# Tuning a minibinder against 2'-5' RNA ligase

The target is a 2'-5' RNA ligase from Alphaproteobacteria.

Target sequence: MTYVLAYPEFEPAVGKRIDAFRSNHEPGRAGIVPPHITLVFGLRNPHLQEFFEVCEDAAAAVSEFAVDFKKTEIVYDSFENTHKIFLVCSTGKSRLIELHDLLYNGPNRKELNLDIPYRPHMTVATNVDRTVIENLDVTDIGALPISGTVRSLEVVDFTNGVLRPLRTFLFRS

Starting binder: MEEPIPVDIPIEQMAGLSPDELYEIFKRRFKEKYGLDLSREDFDKMFKVIVENNGKESVVYEYGGRLFEFVIKPL

Predicted structure:
Amino acid sequence: MTYVLAYPEFEPAVGKRIDAFRSNHEPGRAGIVPPHITLVFGLRNPHLQEFFEVCEDAAAAVSEFAVDFKKTEIVYDSFENTHKIFLVCSTGKSRLIELHDLLYNGPNRKELNLDIPYRPHMTVATNVDRTVIENLDVTDIGALPISGTVRSLEVVDFTNGVLRPLRTFLFRS
Amino acid sequence: MEEPIPVDIPIEQMAGLSPDELYEIFKRRFKEKYGLDLSREDFDKMFKVIVENNGKESVVYEYGGRLFEFVIKPL
């Protein structure tokens, strides 16, 4: 299925600590996808030619922007039966919601799930054992807030556990 | 026989929702969009099937005389 991901850019030392934290605490996910915020959640019939025009227009409408993750949440994923740590987006949340809405405003609007509010976040740990997750120290990444910059969006195919980049769209500087 | 009705399962958006919250979302959707009452017992059976098919792209499920396709979205 086709997704749209944002890959926040971090200070190099912070980025390396995020990568190390994910490799240690969610190695399965870390091996499949880089640190990201999901903007579009798997289009079944993406209408790629028209959708790329939607993506190009959305990227032209938005300048690059700062994101801050001021807090974490431990969540239970009842589908996977795992516990996760989310970095919860604070600064830049309204821009991420705007992008989410713009990207669904077109041929794929019928695939927007209106029953579940969009909550922009970045997952950094996953484990079946709640105690393991609860004992992790997210400050191993750095002091909160963790800050980054979103400069692009990337359309990807994710099929049979394999992530394939299709096209990257750069925001205005 | 009509084609299965797609129902999206966005795993990352559903994370952090309680079983009660998930039930209310499914109950509301089934009532409002399909005209079907969904009991908690029937939801628990349905959700168990969705979870058992983790790793697949979709699973087909019959409920209330209709076919549904639960489309599993892991990112």
């Amino acid at each position: 299925m086709t997704y749209v991901l944002a890959y926040p850019e971090f200070e190099p030392a912070v980025g390396k600590r995020i990568d190390a934290f994910r490799s240690n605490h969610e190695p399965g996910r870390a091996g499949i996808v880089p640190p990201h915020i999901t903007l579009v959640f798997g289009l079944r019939n993406p209408h790629l030619q028209e959708f790329f025009e939607v993506c190009e227009d959305a990227a032209a409408a938005v300048s690059e922007f700062a994101v801050d993750f001021k807090k974490t949440e431990i969540v239970y994923d009842s589908f996977e039966n795992t516990h996760k740590i989310f970095l919860v987006c604070s600064t830049g949340k309204s821009r991420l919601i705007e992008l989410h809405d713009l990207l669904y405003n077109g041929p794929n609007r019928k695939e927007l799930n209106l029953d579940i509010p969009y909550r922009p976040h970045m997952t950094v740990a996953t484990n079946v054992d709640r105690t393991v997750i609860e004992n992790l120290d997210v400050t191993d990444i750095g002091a909160l807030p963790i800050s980054g910059t979103v400069r692009s969006l990337e359309v990807v195919d994710f099929t049979n556990g394999v992530l394939r980049p299709l096209r990257t769209f750069l925001f205005r500087s | 026989m009509e084609e299965p009705i797609p129902v999206d399962i966005p795993i990352e958006q559903m994370a952090g929702l309680s079983p009660d919250e998930l039930y209310e979302i499914f109950k509301r959707r089934f009532k409002e969009k399909y005209g079907l009452d969904l009991s908690r017992e029937d939801f628990d059976k349905m959700f168990k099937v969705i979870v058992e098919n983790n790793g697949k792209e979709s699973v087909v499920y019959e409920y209330g005389g209709r076919l549904f396709e639960f489309v599993i979205k892991p990112l």

All structures and mutation effects described here come from computation, and none has been measured in an experiment.

## The first helix and the C-terminal tail

Q: What does L22Y/L75W do? In the binder's first helix, Leu22 has no lasting contact with the target, while the terminal Leu75 rests against target Tyr3 and Phe158.

A: The pair is disfavored by the calculation. Tyr22 hydrogen-bonds to target Ser78 and meets Phe79, and Trp75 adds target Arg29 and Ile32 to the leucine's partners. These extra contacts do not explain the result. The starting design remains the reference, the design each step builds on and is compared with until another outranks it.

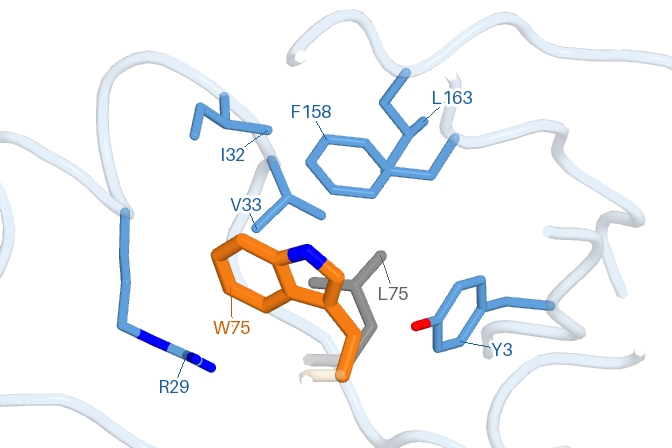
L75W near target Tyr3, Arg29, Ile32 and Phe158, with the old side chain gray, the new one orange and target residues blue. The close-ups each come from a single predicted structure, whose polar contacts are dashed; only those that persist from model to model count as bonds in the text.

Q: How about P19L/P74K, which replaces two binder prolines? Pro19 in the first helix has no steady partner, and Pro74 in the tail only grazes target Tyr3, Arg29 and Phe158.

A: The calculation strongly favors this step, which becomes the reference. The Lys74 backbone hydrogen-bonds to target Tyr3, while Leu19 just brushes target Ser78. Binder Leu22 now reaches target Phe79, and binder Glu57 meets target Thr159 and Asn160. Proline restricts the backbone and lacks an amide hydrogen, so replacing it may let the tail settle, though either mutation could be responsible.

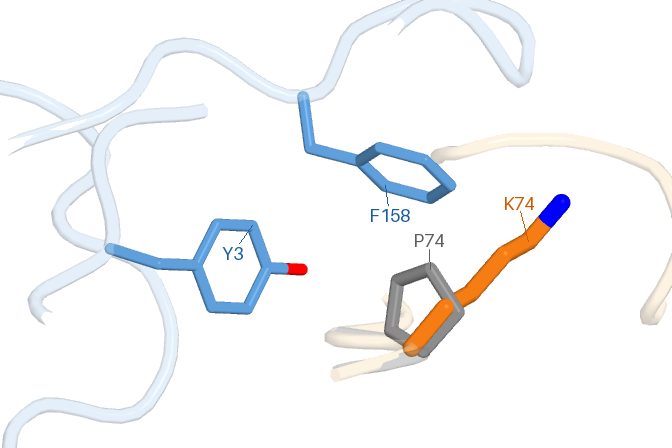
P74K beside target Tyr3 and Phe158.

## The first strand, its loop and the tail

Q: What happens with Q13Y/A15V? In the binder loop, Gln13 lies against target Phe41, and Ala15 against target Asp77 and Phe86.

A: These mutations are expected to hurt and are dropped. Tyr13 spreads across target Phe41, His100, Ile116 and Tyr118, Val15 adds target Val75, and both backbones bond to target Arg119. However, binder Pro6 and Asp8 lose target Arg44, so a bulkier loop may displace the preceding strand.

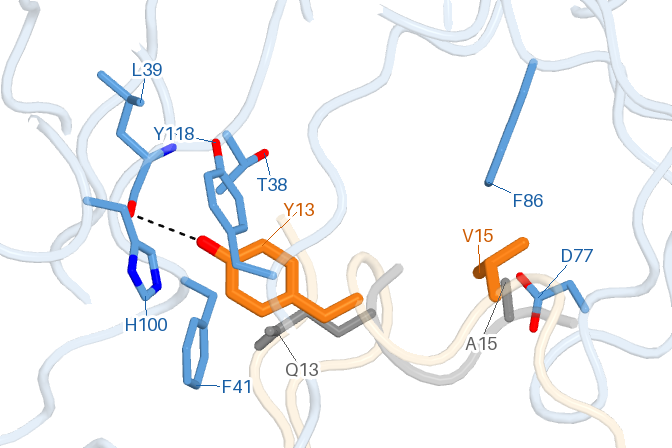
Q13Y/A15V among target Phe41, Asp77, Phe86, His100 and Tyr118.

Q: How does E12H/L17S fare? Binder Glu12 forms salt bridges with target Arg29 and Lys84 and hydrogen bonds with His121 and Thr123. Binder Leu17 hardly reaches target Ser78.

A: The calculation disfavors it, and the reference stands. His12 hydrogen-bonds to target Arg29 and leans on Lys84, while Ser17 stays marginal. The likelier cause is the loss of a carboxylate that suits this positively charged site.

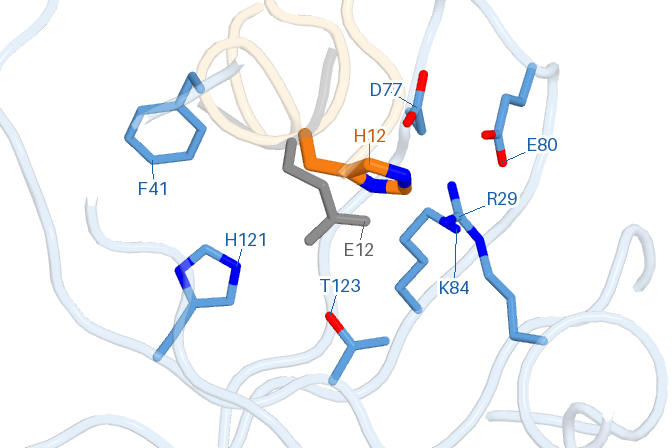
E12H surrounded by target Arg29, Lys84, His121 and Thr123.

Q: What comes of I9R/L22F? Binder Ile9 on the first strand and Leu22 on the first helix both press against target Phe79.

A: The step is expected to hurt greatly and is discarded. The binder can no longer be placed reliably on the target, so its contacts are unknown. A charge beside the target's aromatic ring, crowding from binder Phe22, or both could spoil this hydrophobic cluster.

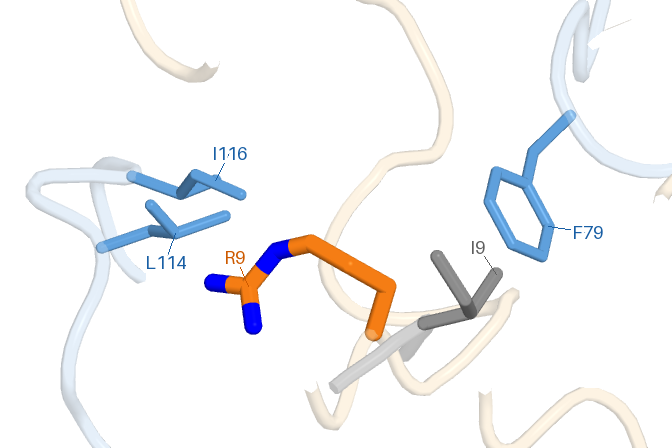
I9R with target Phe79, Leu114 and Ile116.

Q: And Q13D/L75W? Binder Gln13 touches target Phe41, and binder Leu75 sits on target Tyr3 and Phe158.

A: This combination is strongly disfavored and is not kept. Asp13 retains target Phe41 and gains a backbone bond to Arg119, while Trp75 extends to target Arg29, Ile32 and Val33. The binder's first strand again lets go of target Arg44, which may outweigh the added contacts.

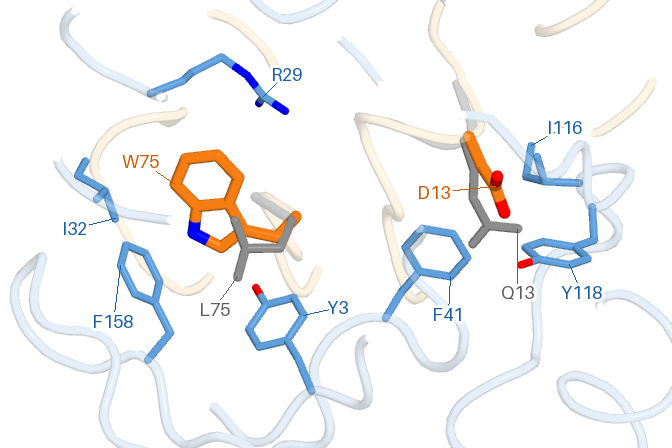
Q13D/L75W with target Tyr3, Arg29, Ile32, Phe41 and Phe158.

Q: What is the effect of I9V/I11F? Binder Ile9 contacts target Phe79, and binder Ile11, at the start of the loop, contacts target Phe79 and Glu80.

A: The pair is expected to help and joins the reference. Val9 and Phe11 keep the same partners. Binder Asp8 trades its salt bridge with target Arg44 for a hydrogen bond to Asn113, and the binder's Gln13 backbone bonds to target Arg119. A smaller side chain next to a new aromatic ring plausibly fits target Phe79 more closely, though the two contributions cannot be separated.

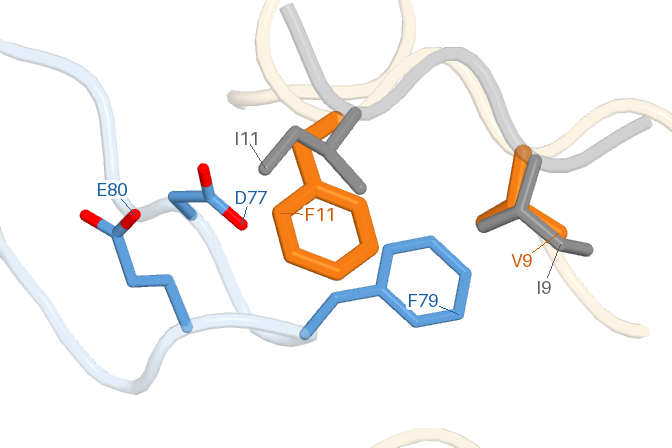
I9V/I11F next to target Asp77, Phe79 and Glu80.

## The loops and the third strand

Q: What does N54R/K73N change? Binder Asn54, in a loop, hydrogen-bonds to the backbone of target Phe79. Binder Lys73, on the third strand, lies along target Met1, Phe41 and Gly42 and bonds to the Gly42 backbone.

A: It is disfavored by a wide margin, so neither mutation stays. Both hydrogen bonds survive, Arg54 rests on target Phe79 and Glu80, and Asn73 touches target Tyr3 and Phe41 but no longer Met1. Lysine's reach and charge may matter here, although the arginine could share the blame.

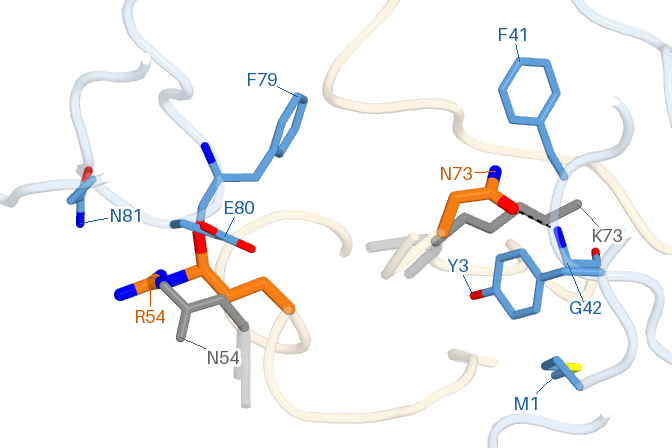
N54R/K73N near target Met1, Tyr3, Phe41, Gly42, Phe79 and Glu80.

Q: How does A15T/E57D compare? Binder Ala15 nestles against target Val75, Asp77 and Phe86, with a backbone bond to Arg119. In another loop, binder Glu57 touches target Thr159 and bonds to the Asn160 backbone.

A: The mutations are expected to hurt considerably and are set aside. Thr15 gains a hydrogen bond to target Asp77 and contact with Lys84, but Asp57 loses the glutamate's partners and only skims target Met1. Aspartate may be too short, and threonine may be too bulky for its niche.

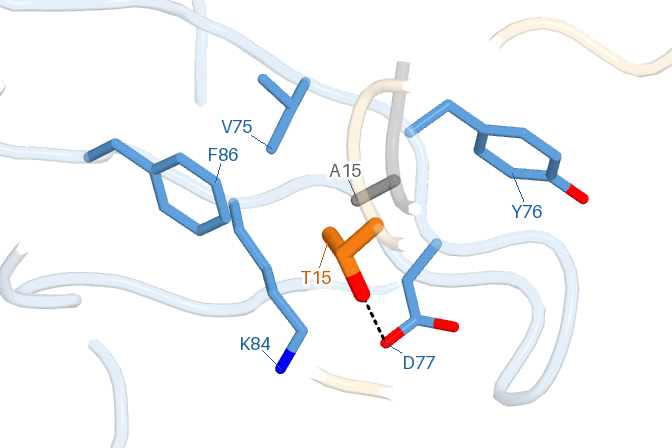
A15T against target Val75, Asp77, Lys84 and Phe86.

Q: What about G16A/L17F in the binder loop? Gly16 shares a backbone-to-backbone hydrogen bond with target Tyr76, and Leu17 lightly touches target Ser78 and Ile116.

A: The calculation heavily disfavors the pair, leaving the reference unchanged. Ala16 loses that bond and meets target Arg119 instead, while Phe17 covers target Ile116, Pro117 and Arg119. Glycine may permit a backbone shape needed for pairing with the target, and the new packing apparently does not compensate.

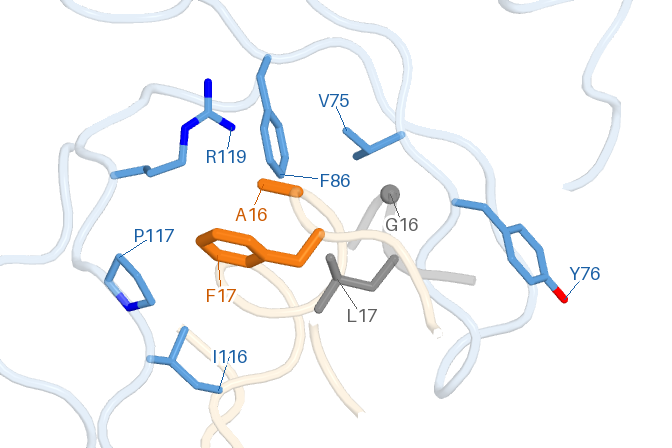
G16A/L17F with target Tyr76, Ile116, Pro117 and Arg119.

Q: Where does A15V/N54R lead? Binder Ala15 contacts target Val75, Asp77, Phe86 and Arg119, and binder Asn54 bonds to the target's Phe79 backbone.

A: This step is expected to hurt a great deal and is dropped. Val15 keeps the alanine's partners, while Arg54 touches target Phe79 without the hydrogen bond. Binder Val9 also loses that ring. Each mutation has appeared in another disfavored pair, so the added bulk at either position could be the problem.

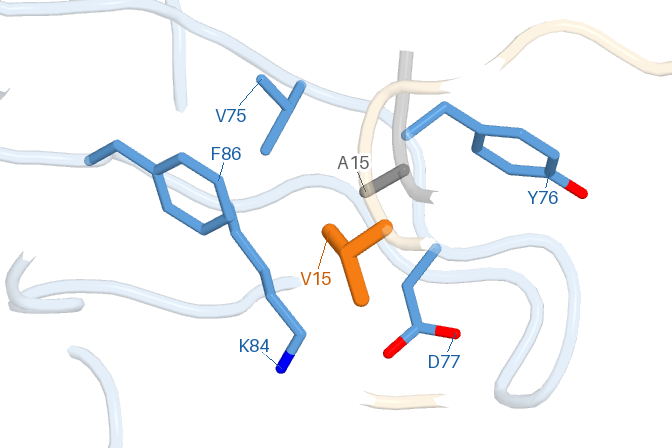
A15V facing target Val75, Asp77 and Phe86.

## Around the C-terminus

Q: What does K73D/L75V do? Binder Lys73 lies along target Met1, Phe41 and Gly42. Binder Leu75 sits against target Tyr3, Val33 and Phe158, with a backbone bond to Thr38.

A: It is strongly disfavored, and the reference holds. Asp73 keeps only glancing contacts. Val75 touches target Tyr3, Phe158 and Leu163, and its backbone bonds to target Tyr3 and Arg29. A short acid probably cannot stand in for a long basic side chain, and valine may seat the tail differently.

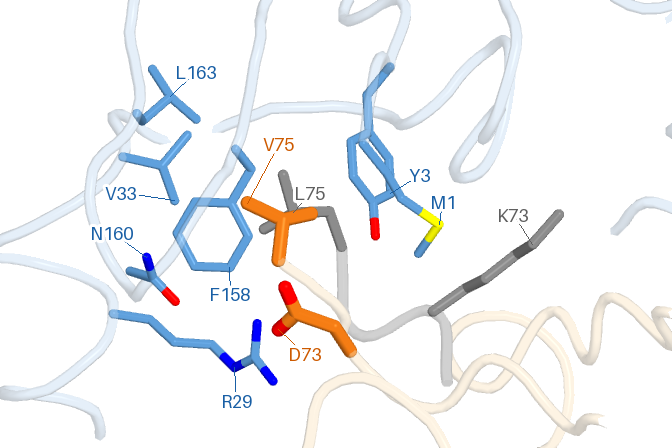
K73D/L75V among target Met1, Tyr3, Arg29, Phe158 and Leu163.

Q: How does V71M/L75Q turn out? Binder Val71, on the third strand, rests on target Met1 and Arg44, and binder Leu75 occupies the patch formed by target Tyr3, Val33 and Phe158.

A: The calculation disfavors it sharply, so it is not adopted. No dependable arrangement of the complex emerges. A polar amide would plausibly suit that nonpolar patch poorly, but the longer methionine may also interfere.

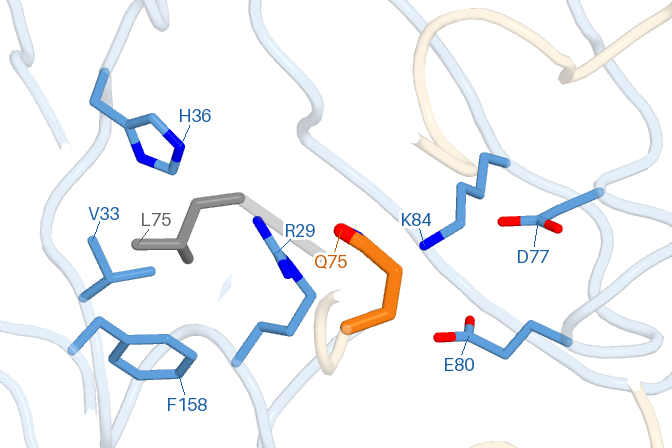
L75Q, laid onto the reference pose, near target Arg29, Val33, His36 and Phe158.

Q: And V51I/L75H? Binder Val51, in the second helix, touches target Phe79, while binder Leu75 contacts target Tyr3, Val33, Thr38 and Phe158.

A: The pair is expected to hurt severely and is discarded. The binder shifts on the target, with Ile51 moving to target Ser78 and His75 scarcely reaching target Arg44. Binder Glu12 also loses its salt bridge to target Arg29. The leucine may help hold the whole binder in register, though this step does not isolate it.

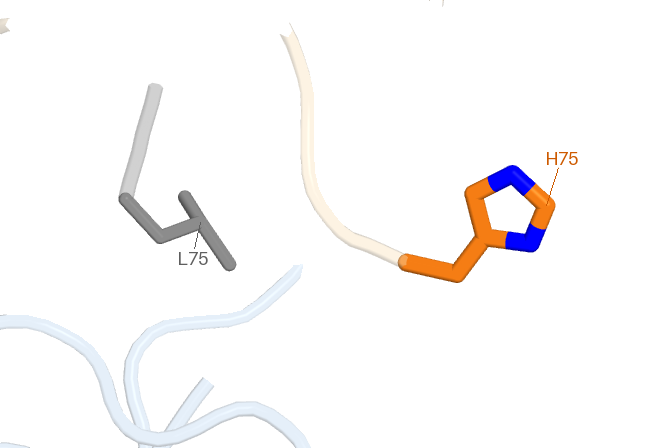
L75H, with the old binder laid onto the new pose and no target residue close enough to draw.

## The second helix, loops and strands

Q: What follows from D8T/I50F? Binder Asp8, on the first strand, touches and hydrogen-bonds to target Asn113. Binder Ile50, in the second helix, leans on target Phe79.

A: The step is strongly disfavored by the calculation and goes no further. Thr8 meets target Phe41 and bonds to the backbones of target Gly42 and Glu111. Phe50 still touches target Phe79, but binder Val9 no longer does. The larger ring may crowd the cluster, or the threonine may draw the strand aside.

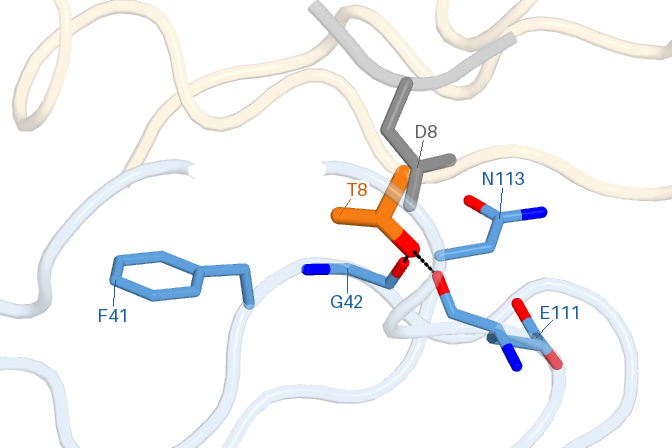
D8T beside target Phe41, Gly42, Glu111 and Asn113.

Q: What happens with G16E/E57F? These binder loop residues both hydrogen-bond to the target's backbone, Gly16 at Tyr76 and Glu57 at Asn160. Glu57 also touches target Thr159.

A: These mutations are expected to hurt substantially, and the reference is retained. The modelled placement is too uncertain to yield contacts. As with G16A, a side chain at position 16 may disturb the backbone pairing, and Phe57 cannot make the glutamate's hydrogen bond.

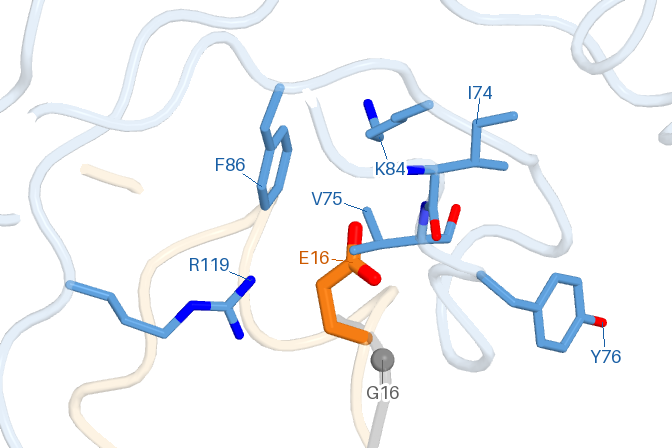
G16E, laid onto the reference pose, with target Val75, Tyr76, Phe86 and Arg119.

Q: How does K45A/F47H fare? Both sites are in the binder's second helix, where Lys45 has no persistent target contact and Phe47 lies against target Ser78 and Phe79.

A: The calculation favors the pair, and it is carried forward. His47 stays on target Phe79 and adds a hydrogen bond to the Ser78 backbone, while Ala45 still has no steady partner. Binder Asp8 regains its salt bridge with target Arg44, and binder Asn54 bonds to the target's Glu80 backbone. A ring that can both pack and hydrogen-bond seems to suit this spot, although an indirect effect of K45A is possible.

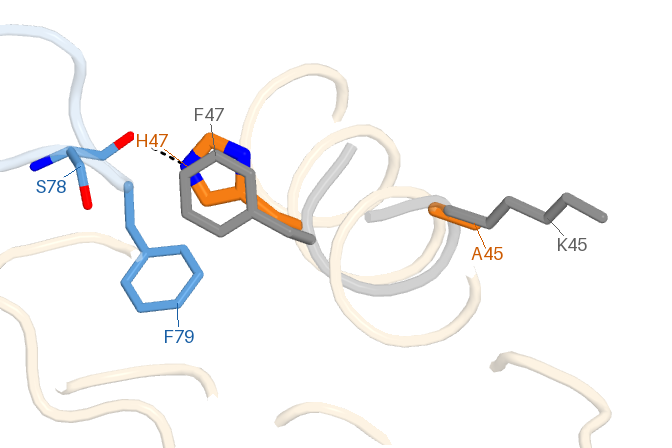
K45A/F47H with target Ser78 and Phe79.

Q: What does V71Y/I72K do on the binder's third strand? Val71 contacts target Met1 and Arg44, and Ile72 only brushes target Met1.

A: It is expected to hurt badly and is left out. The prediction gives no trustworthy position for the binder. Tyrosine may be too large here, as methionine may be, or lysine may unsettle the strand.

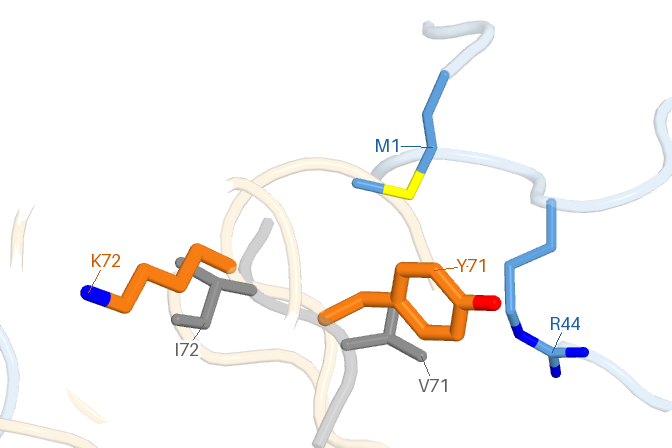
V71Y/I72K, laid onto the reference pose, next to target Met1 and Arg44.

## The whole interface

The best design combines P19L/P74K, I9V/I11F and K45A/F47H, and the calculation strongly favors it over the start.

Final binder: MEEPIPVDVPFEQMAGLSLDELYEIFKRRFKEKYGLDLSREDFDAMHKVIVENNGKESVVYEYGGRLFEFVIKKL

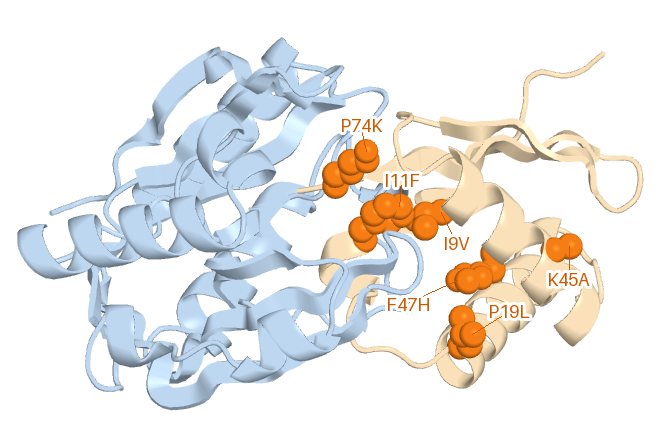
The final complex, with the target pale blue, the binder pale orange and side chains that differ from the start as orange spheres.

The predictions favor a mostly hydrophobic cradle around target Phe79, built from binder Val9, Phe11, Met14, Leu22, Phe26, Ile50 and Val51. Binder His47 and Asn54 complete it with polar groups that bond to the nearby target backbone.

In the binder loop, they favor an acidic Glu12 facing target Arg29 and Lys84, Gln13 against target Phe41, a small Ala15, and Gly16 paired with target Tyr76. Farther along, they favor the long Glu57 reaching target Asn160, a compact Val71, and a basic Lys73 that bonds to the target backbone and forms a salt bridge with target Glu111. The preferred tail offers backbone hydrogen bonds at position 74 and a leucine at 75 for target Tyr3, Val33 and Phe158.

The predictions argue against putting a charge at binder position 9, enlarging 15, 16, 54 or 71, shortening 57 or 73, and replacing Glu12 or Leu75. Because every step changes two residues, these preferences for single positions are inferences. Several disfavored variants add local contacts while losing others elsewhere, so the calculation appears to favor side chains that fit while leaving the rest of the interface in place.